Mutating a minibinder against an IS110 family transposase

A tryptophan on a helix, with a phenylalanine about two turns along and charged side chains nearby, was the most distinctive residue of this site. The target was an IS110 family transposase from Erysipelotrichales, possibly a single domain of it, and the binder was an 84-residue minibinder.

Target sequence: MEIVYPRSCGVDVHKSFIVAVICISESVKPKYIKKRFSTFNNQLIQFRDWLIENNCQNVCMESTGKYYIPVYNALEGHISNVVVANPKWVKAIKGEKDDNKDAKWIADLFKFGIVDPAISLKRISASSGIYPLSV

Starting binder sequence: SEEEKEELKREIYELYRRIKELVKELLRRNGGGNGPPPPRVRQLLPIAKQVIDRVKSDNKSEEMLEVLIKVLEKILRVLRRYRQ

Modelled complex:
């Protein structure tokens, strides 16, 4: 009812790398853990494992272009709640300078459920539903 | 138009003002009453301020400003739940 995701991850996706921030809100003051990964497959597996290590099952990433697809594929089936944000929402909340603050900003909004999703497949996959996953 | 952008920005500043006042009220209520205020009340004000900072620092389109209004409206809704 209060914070939707006590451990939320925001992901700022670029062509060749991602910046990921986990917001941990279990105490009065939230803690933030930041890490950068390249988009090579072994690095995206390390991103997945880093999320699991930090008990973070809730991830929100940007959907600008198609650069999110390899990231999403690395998490699918291993991370229970992966959200791809609406491009218009991403455009509005991002700063003009692409920096690390955007991933933290996404994590902060996501933990309160203040994200306009483009695609969320968690519940659909569990029900074997038919959803268009074209991008 | 620039006129519509200015109207949207005024709405954003008004929403931020309402958020500030509600946070002050919630902190005053809990400070004079039962127990400490929820940590979220203190966290939501800086989040709302980031919207203001982005409106001031960036040249946002009308469409982008409308999204930011919805973000502030959601923050206000979350805060109102604590008033009850």
């Amino acid at each position: 009812m209060e914070i939707v995701y006590p451990r939320s991850c925001g992901v700022d996706v670029h062509k060749s790398f991602i910046v990921a921030v986990i917001c941990i809100s279990e105490s009065v003051k939230p803690k933030y853990i930041k890490k950068r990964f390249s988009t090579f497959n072994n690095q995206l597996i390390q991103f997945r494992d880093w999320l699991i290590e930090n008990n973070c099952q809730n991830v929100c990433m940007e959907s600008t272009g198609k650069y999110y697809i390899p990231v999403y594929n690395a998490l699918e089936g291993h991370i229970s709640n992966v959200v791809v944000a609406n491009p218009k929402w991403v455009k509005a909340i991002k700063g003009e300078k692409d920096d690390n603050k955007d991933a933290k900003w996404i994590a902060d909004l996501f933990k309160f459920g203040i994200v306009d999703p483009a695609i969320s497949l968690k519940r659909i996959s569990a029900s074997s539903g038919i959803y268009p996953l074209s991008v | 138009s620039e006129e519509e952008k200015e109207e949207l920005k005024r709405e954003i500043y008004e929403l931020y003002r309402r958020i500030k006042e509600l946070v002050k009220e919630l902190l005053r209520r809990n400070g004079g009453g039962n127990g400490p205020p929820p940590p979220r009340v203190r966290q939501l004000l800086p989040i709302a301020k980031q919207v203001i900072d982005r409106v001031k620092s960036d040249n946002k389109s009308e469409e982008m400003l409308e999204v930011l209004i919805k973000v502030l409206e959601k923050i206000l809704r979350v805060l109102r739940r604590y008033r009850q």

All structures and outcomes here were computed, and none was tested experimentally. In the starting model, binder helix 2 lay across target Trp105 and Phe112, the following loop reached the target stretch from Ala92 to Glu96, and helix 3 rested on target Trp89, Ala92 and Ile114. Each candidate was made by mutating the current lead, initially the starting binder.

1. Ile47Met, Arg54Ile and Val78Ile were together computed to be favorable. On helix 2, Met47 kept the isoleucine's contacts with target Trp105, Asp108 and Phe112 and also reached Leu109. Ile54 only grazed the target, giving up the arginine's salt bridge to Asp102 and hydrogen bond to the Ile93 backbone. On helix 3, Ile78 met target Glu2 and Phe112, where valine had made no lasting contact. Added nonpolar packing may have outweighed the lost polar bonds, though no single mutation could be credited. All three were carried forward.

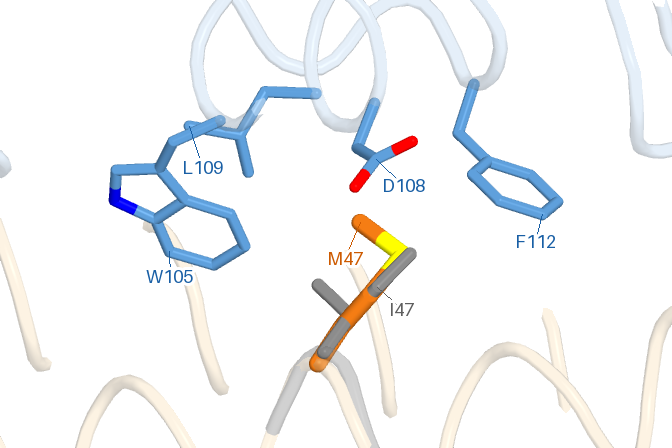
Ile47Met beside target Trp105, Asp108, Leu109 and Phe112, with the old side chain gray, the new one orange and target residues blue. Dashes in these pictures mark polar contacts in a single prediction; the discussion ignores those that don't recur across predictions.

2. With Gln50Arg on helix 2, computed binding went up. Glutamine had leaned on target Trp105; arginine did likewise and added a salt bridge to target Asp102, the former partner of binder Arg54. A long cationic side chain plausibly suited an aromatic ring with an acid beside it. Arg50 joined the current lead, although its salt bridge did not persist in later models.

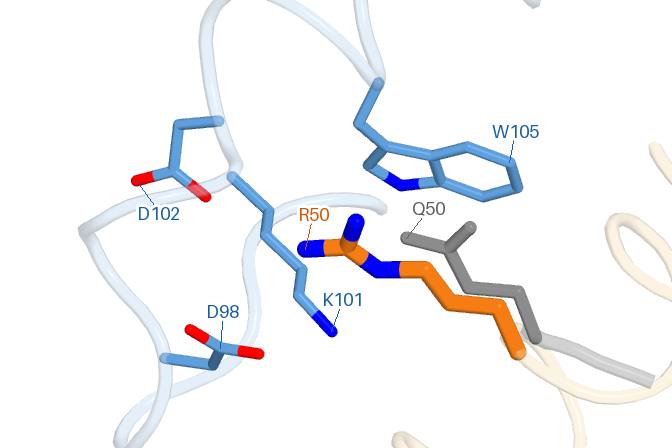
Gln50Arg with target Asp98, Lys101, Asp102 and Trp105.

3. Glu63Phe, Met64Ile and Ile78Val, all on helix 3, sent computed binding sharply down. Phe63 still touched target Lys88 but could not form the glutamate's salt bridge. Ile64 and Val78 kept their predecessors' partners, with less reach. In the binder loop, Lys60 lost its hydrogen bond to the target Lys91 backbone. Either the lost polar bonds or looser packing could have been responsible, and the candidate was dropped.

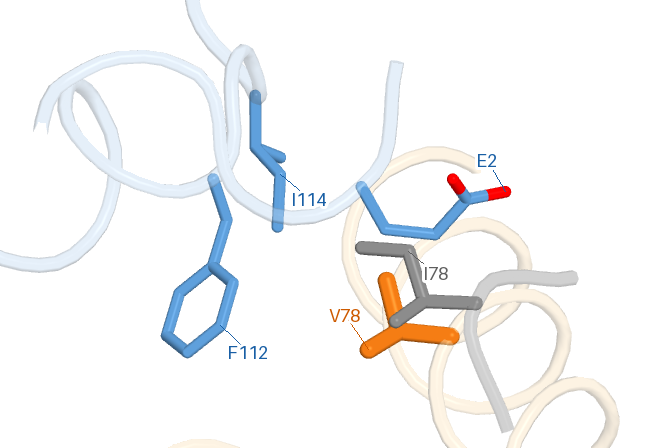
Ile78Val with target Glu2, Phe112 and Ile114.

4. Computed binding went up with Gln43Glu and Asp58Gln. On helix 2, Glu43 stayed against target Pro30 and turned a hydrogen bond with target Lys111 into a salt bridge. In the loop, Asp58 had bonded to the backbone of target Glu96 but sat close to its negative charge, whereas neutral Gln58 rested on Gly95. Binder Ile54 also settled onto target Trp105. Both mutations appeared to improve the match of charges, and both were kept.

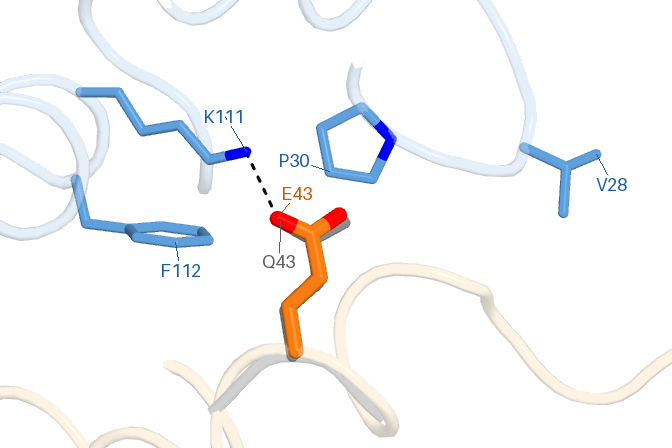
Gln43Glu with target Val28, Pro30, Lys111 and Phe112.

5. The helix 3 pair Met64Ala and Leu68Phe was computed to be strongly unfavorable. Methionine had covered target Lys91 and Ala92, while alanine reached only Ala92. Phe68 touched target Ala92 as well as Ile93, and binder Ile54 came off target Trp105. The ring apparently failed to replace the methionine's packing, or caused trouble of its own. The current lead stood.

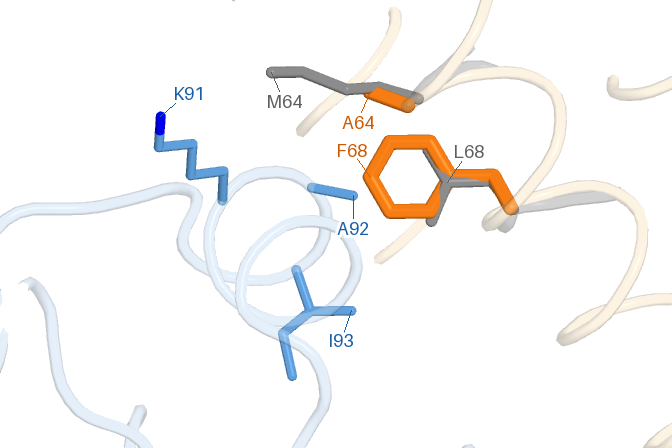
Leu68Phe and Met64Ala with target Lys91, Ala92 and Ile93.

6. Pro39Ser left computed binding about level. Serine kept the proline's contact with target Val28 and added a hydrogen bond to its backbone. A bond at this end of helix 2 may have been worth little more than one to water. Proline was retained.

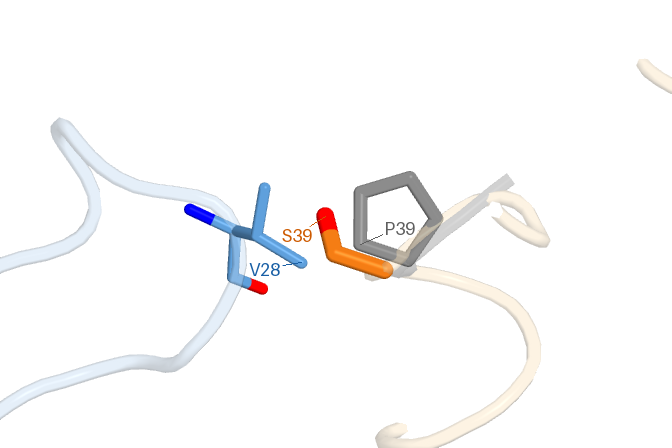
Pro39Ser beside target Val28.

7. Val67Ile, Leu68Ile and Tyr82Phe on helix 3 brought computed binding down. Ile67 held the valine's contacts with target Trp89 and Ala92, and Phe82 sat more firmly against target Glu2. Position 68, however, shifted from target Ile93 to Ala92, and binder Ile54 lost target Trp105. Those changes in packing seemed the likelier cost, and none of the mutations was kept.

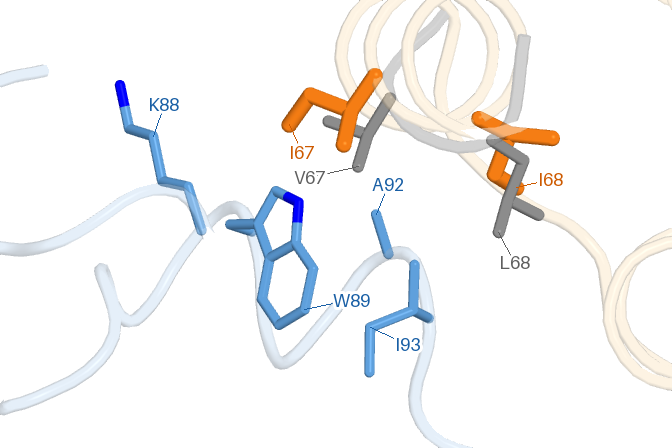
Val67Ile and Leu68Ile with target Lys88, Trp89, Ala92 and Ile93.

8. Gly35Ala, Pro36Arg and Val67Ile made no appreciable difference to computed binding. Binder loop positions 35 and 36 had no stable target contact before or after, and Ile67 kept the same partners. Target Glu2 lost its contact with binder Arg40 but gained a salt bridge to binder Arg81, perhaps an even trade. The current lead was unchanged.

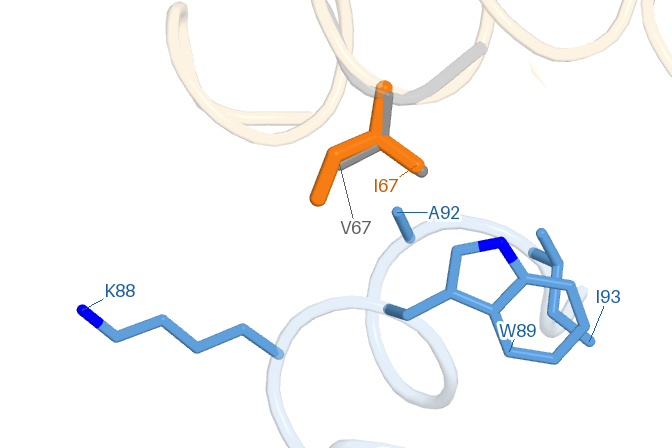
Val67Ile with target Lys88, Trp89, Ala92 and Ile93.

9. Computed binding went far down with Val51Ala and Met64Ala. Ala51 on helix 2 still touched target Trp105, but Ala64 again fell short of target Lys91. Both mutations removed nonpolar surface. The echo of candidate 5 cast suspicion on position 64 without isolating it, and the pair was discarded.

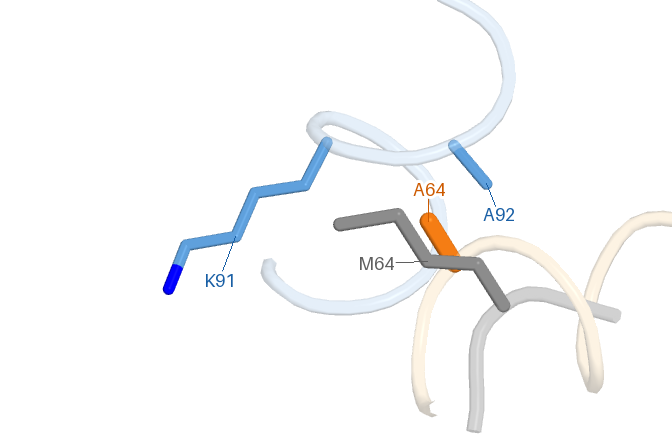
Met64Ala with target Lys91 and Ala92.

10. Glu43Asn with Arg81Lys was computed to be very unfavorable. Asn43 hydrogen-bonded to target Tyr32 and Lys111 and touched Phe112, but gave up the Lys111 salt bridge and the Pro30 contact. On helix 3, Lys81 lay against target Glu2, where arginine had just brushed Met1. Neutral hydrogen bonds seemed a poor substitute for the charge pair. Neither mutation was adopted.

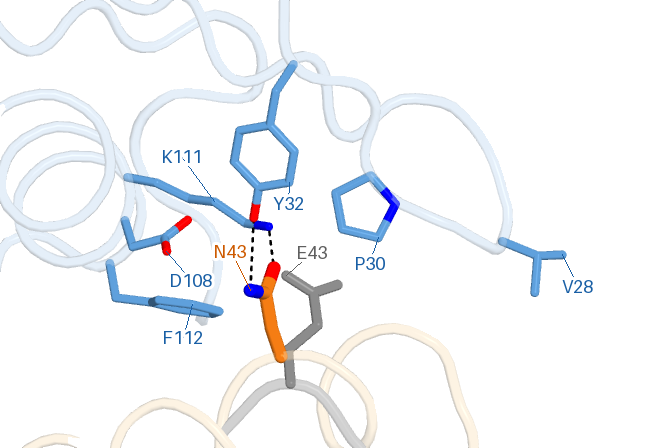
Glu43Asn with target Pro30, Tyr32, Lys111, Phe112 and their neighbors.

11. Lys60His and Val67Leu drove computed binding steeply down. The binder could no longer be placed reliably, so there were no new contacts to read. In the current lead, which was retained, Lys60 hydrogen-bonded to the backbone of target Lys91, Ala92 and Lys94. Histidine, shorter and mostly neutral, probably could not do the same, though Leu67 might also have fitted poorly against target Trp89.

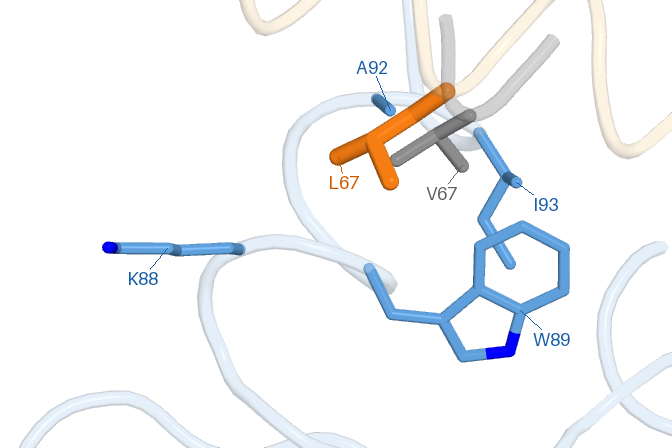
Val67Leu with target Lys88, Trp89, Ala92 and Ile93.

12. Met64Leu alone was computed to be strongly unfavorable, and it yielded no trustworthy arrangement of the complex. Since leucine is similar in size and also nonpolar, the surface at target Lys91 and Ala92 seemed to need methionine's long, flexible, unbranched shape. That reading also fitted the candidates carrying isoleucine or alanine here. Met64 stayed.

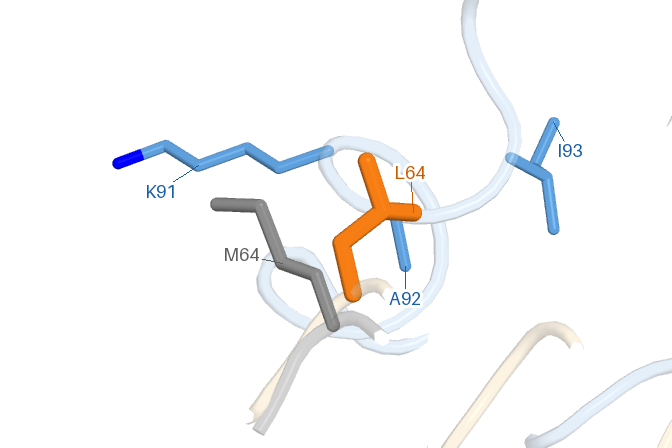
Met64Leu laid onto the earlier design's pose, with target Lys91, Ala92 and Ile93.

13. With Leu44Ile, Arg50Met and Lys74Leu, computed binding went down. On helix 2, Ile44 nearly lost the leucine's contact with target Phe112, and binder Arg40 left target Glu2. Met50 and Leu74 kept their respective target partners, Trp105 and Ile114, but carried no charge. Weaker packing at Phe112 or the loss of a cation beside the tryptophan could have explained the drop. The candidate was set aside.

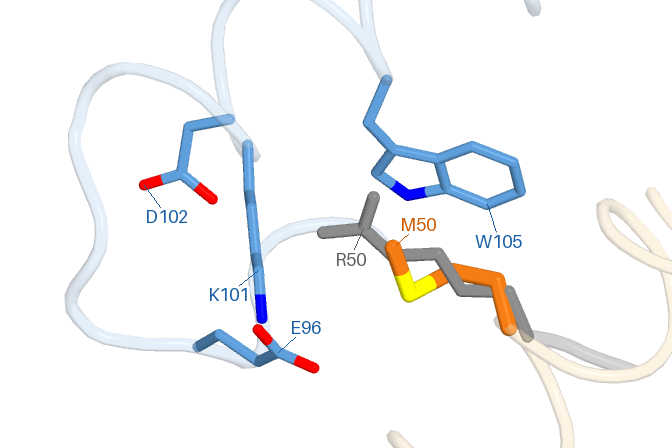
Arg50Met with target Glu96, Lys101, Asp102 and Trp105.

14. Leu68Ile by itself was computed to be unfavorable. Leucine had rested on target Ile93, whereas isoleucine merely skimmed Ala92. Binder Ile54 also lost target Trp105, and binder Arg40 lost target Glu2. Branching nearer the backbone probably spoiled the fit of helix 3, which could account for candidate 7 as well. Leucine was retained.

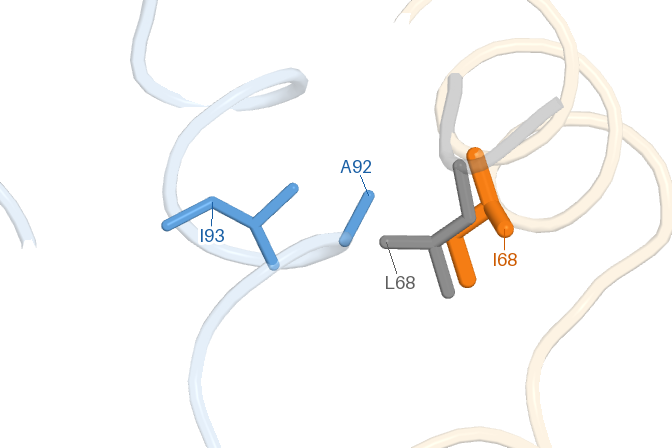
Leu68Ile with target Ala92 and Ile93.

15. Glu43Met, Ile54Tyr and Lys60Trp took computed binding a long way down. The binder's position was too uncertain to assign contacts. The mutations removed the charge that had paired with target Lys111 and the amine that had bonded to the target backbone, while adding bulky rings near target Lys94 and Gly95. Any of these might have been enough, and none was carried forward.

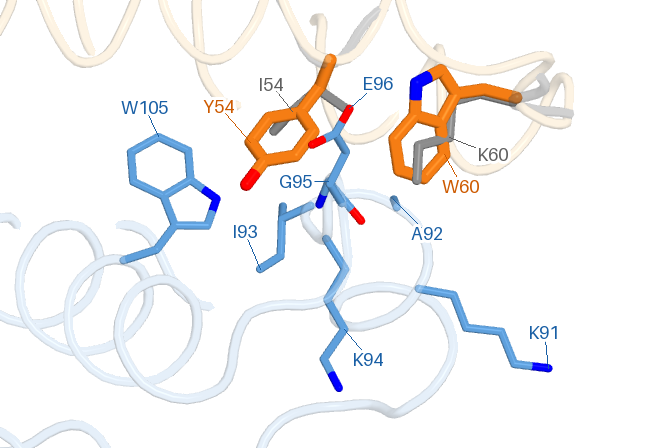
Ile54Tyr and Lys60Trp laid onto the earlier design's pose, with target Lys91 through Glu96 and Trp105.

16. The single mutation Glu43Ser was computed to be highly unfavorable. Serine lost both the salt bridge to target Lys111 and the contact with Pro30, leaving a faint touch on Phe112. Taken with the glutamine, asparagine and methionine variants, this suggested that position 43 needed both reach and negative charge. The current lead kept its glutamate.

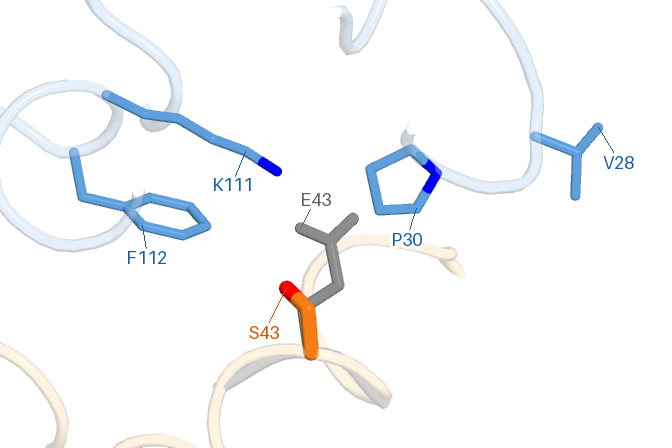
Glu43Ser with target Val28, Pro30, Lys111 and Phe112.

17. Computed binding held steady with Val67Ile alone. Isoleucine kept target Trp89 and Ala92 and reached Lys88, which binder Glu63 now touched too. There seemed to be room for the extra carbon, but the added contacts brought no evident gain, and valine remained.

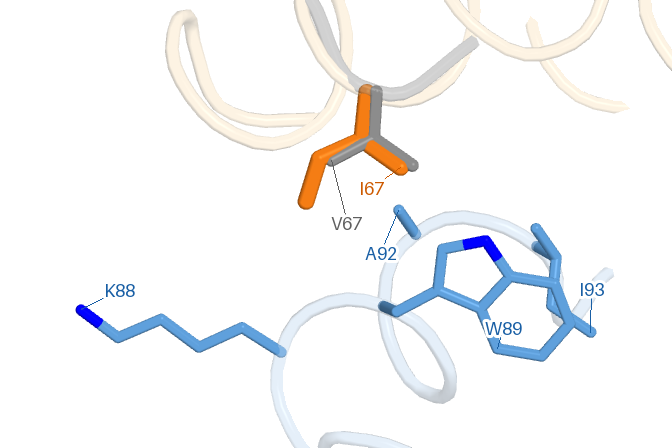
Val67Ile beside target Lys88, Trp89, Ala92 and Ile93.

18. Gln58Ile, Val67Ile and Arg81Ile were computed to be roughly neutral. Ile58 touched target Glu96 as well as Gly95, Ile67 again reached target Lys88, and Ile81 lost the arginine's marginal contact with target Met1. Position 58 thus appeared to tolerate either a polar or a nonpolar uncharged residue. The current lead was not replaced.

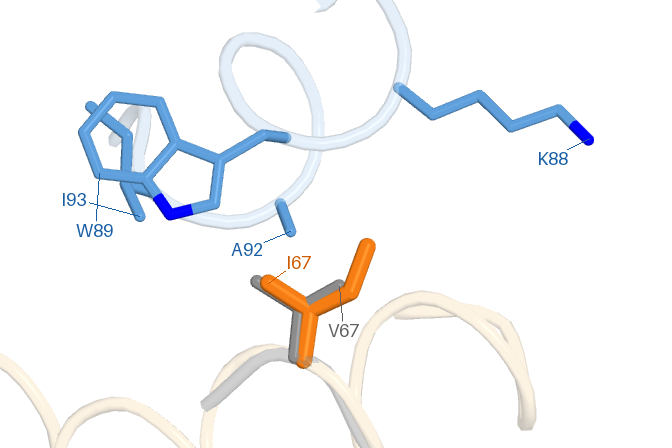
Val67Ile among target Lys88, Trp89, Ala92 and Ile93.

19. Ile75Pro sent computed binding far down, and no dependable binding geometry emerged. Ile75 had hardly reached target Ile114, so a lost contact was an unlikely cause. Proline lacks the backbone hydrogen that a helix uses for bonding, and it more probably disrupted helix 3. It was rejected.

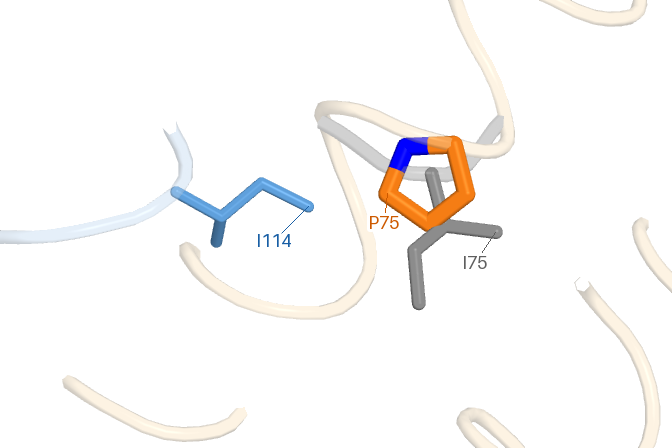
Ile75Pro laid onto the earlier design's pose, with target Ile114.

The best design overall was candidate 4, carrying Gln43Glu, Ile47Met, Gln50Arg, Arg54Ile, Asp58Gln and Val78Ile. Its computed binding was far better than that of the starting binder, and its interface was predicted with confidence.

Final binder sequence: SEEEKEELKREIYELYRRIKELVKELLRRNGGGNGPPPPRVRELLPMAKRVIDIVKSQNKSEEMLEVLIKVLEKILRILRRYRQ

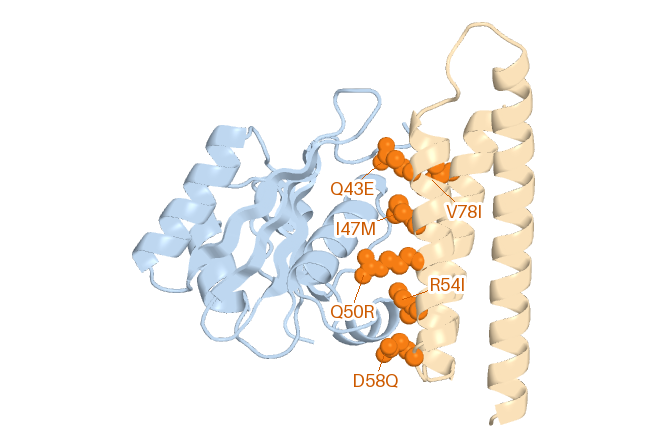
The final complex, with the target pale blue, the binder pale orange and side chains that differ from the start as orange spheres.

On binder helix 2, the predictions favored glutamate at 43 to pair with target Lys111, arginine at 50 against target Trp105, and nonpolar residues (Leu44, Met47, Val51 and Ile54) along the target surface from Trp105 to Phe112. In the loop, they favored an uncharged residue at 58 near target Glu96 and lysine at 60 to bond with the target backbone, although these positions were varied only alongside others. On helix 3, they favored particular shapes: unbranched methionine at 64 over target Lys91 and Ala92, and leucine at 68 on target Ile93. Valine or isoleucine served at 67, and Ile78 extended the packing around target Phe112. The predictions argued against short neutral residues at 43, branched or small ones at 64, isoleucine at 68 and proline within helix 3, while the mutations tried at 35, 36 and 39 offered little either way.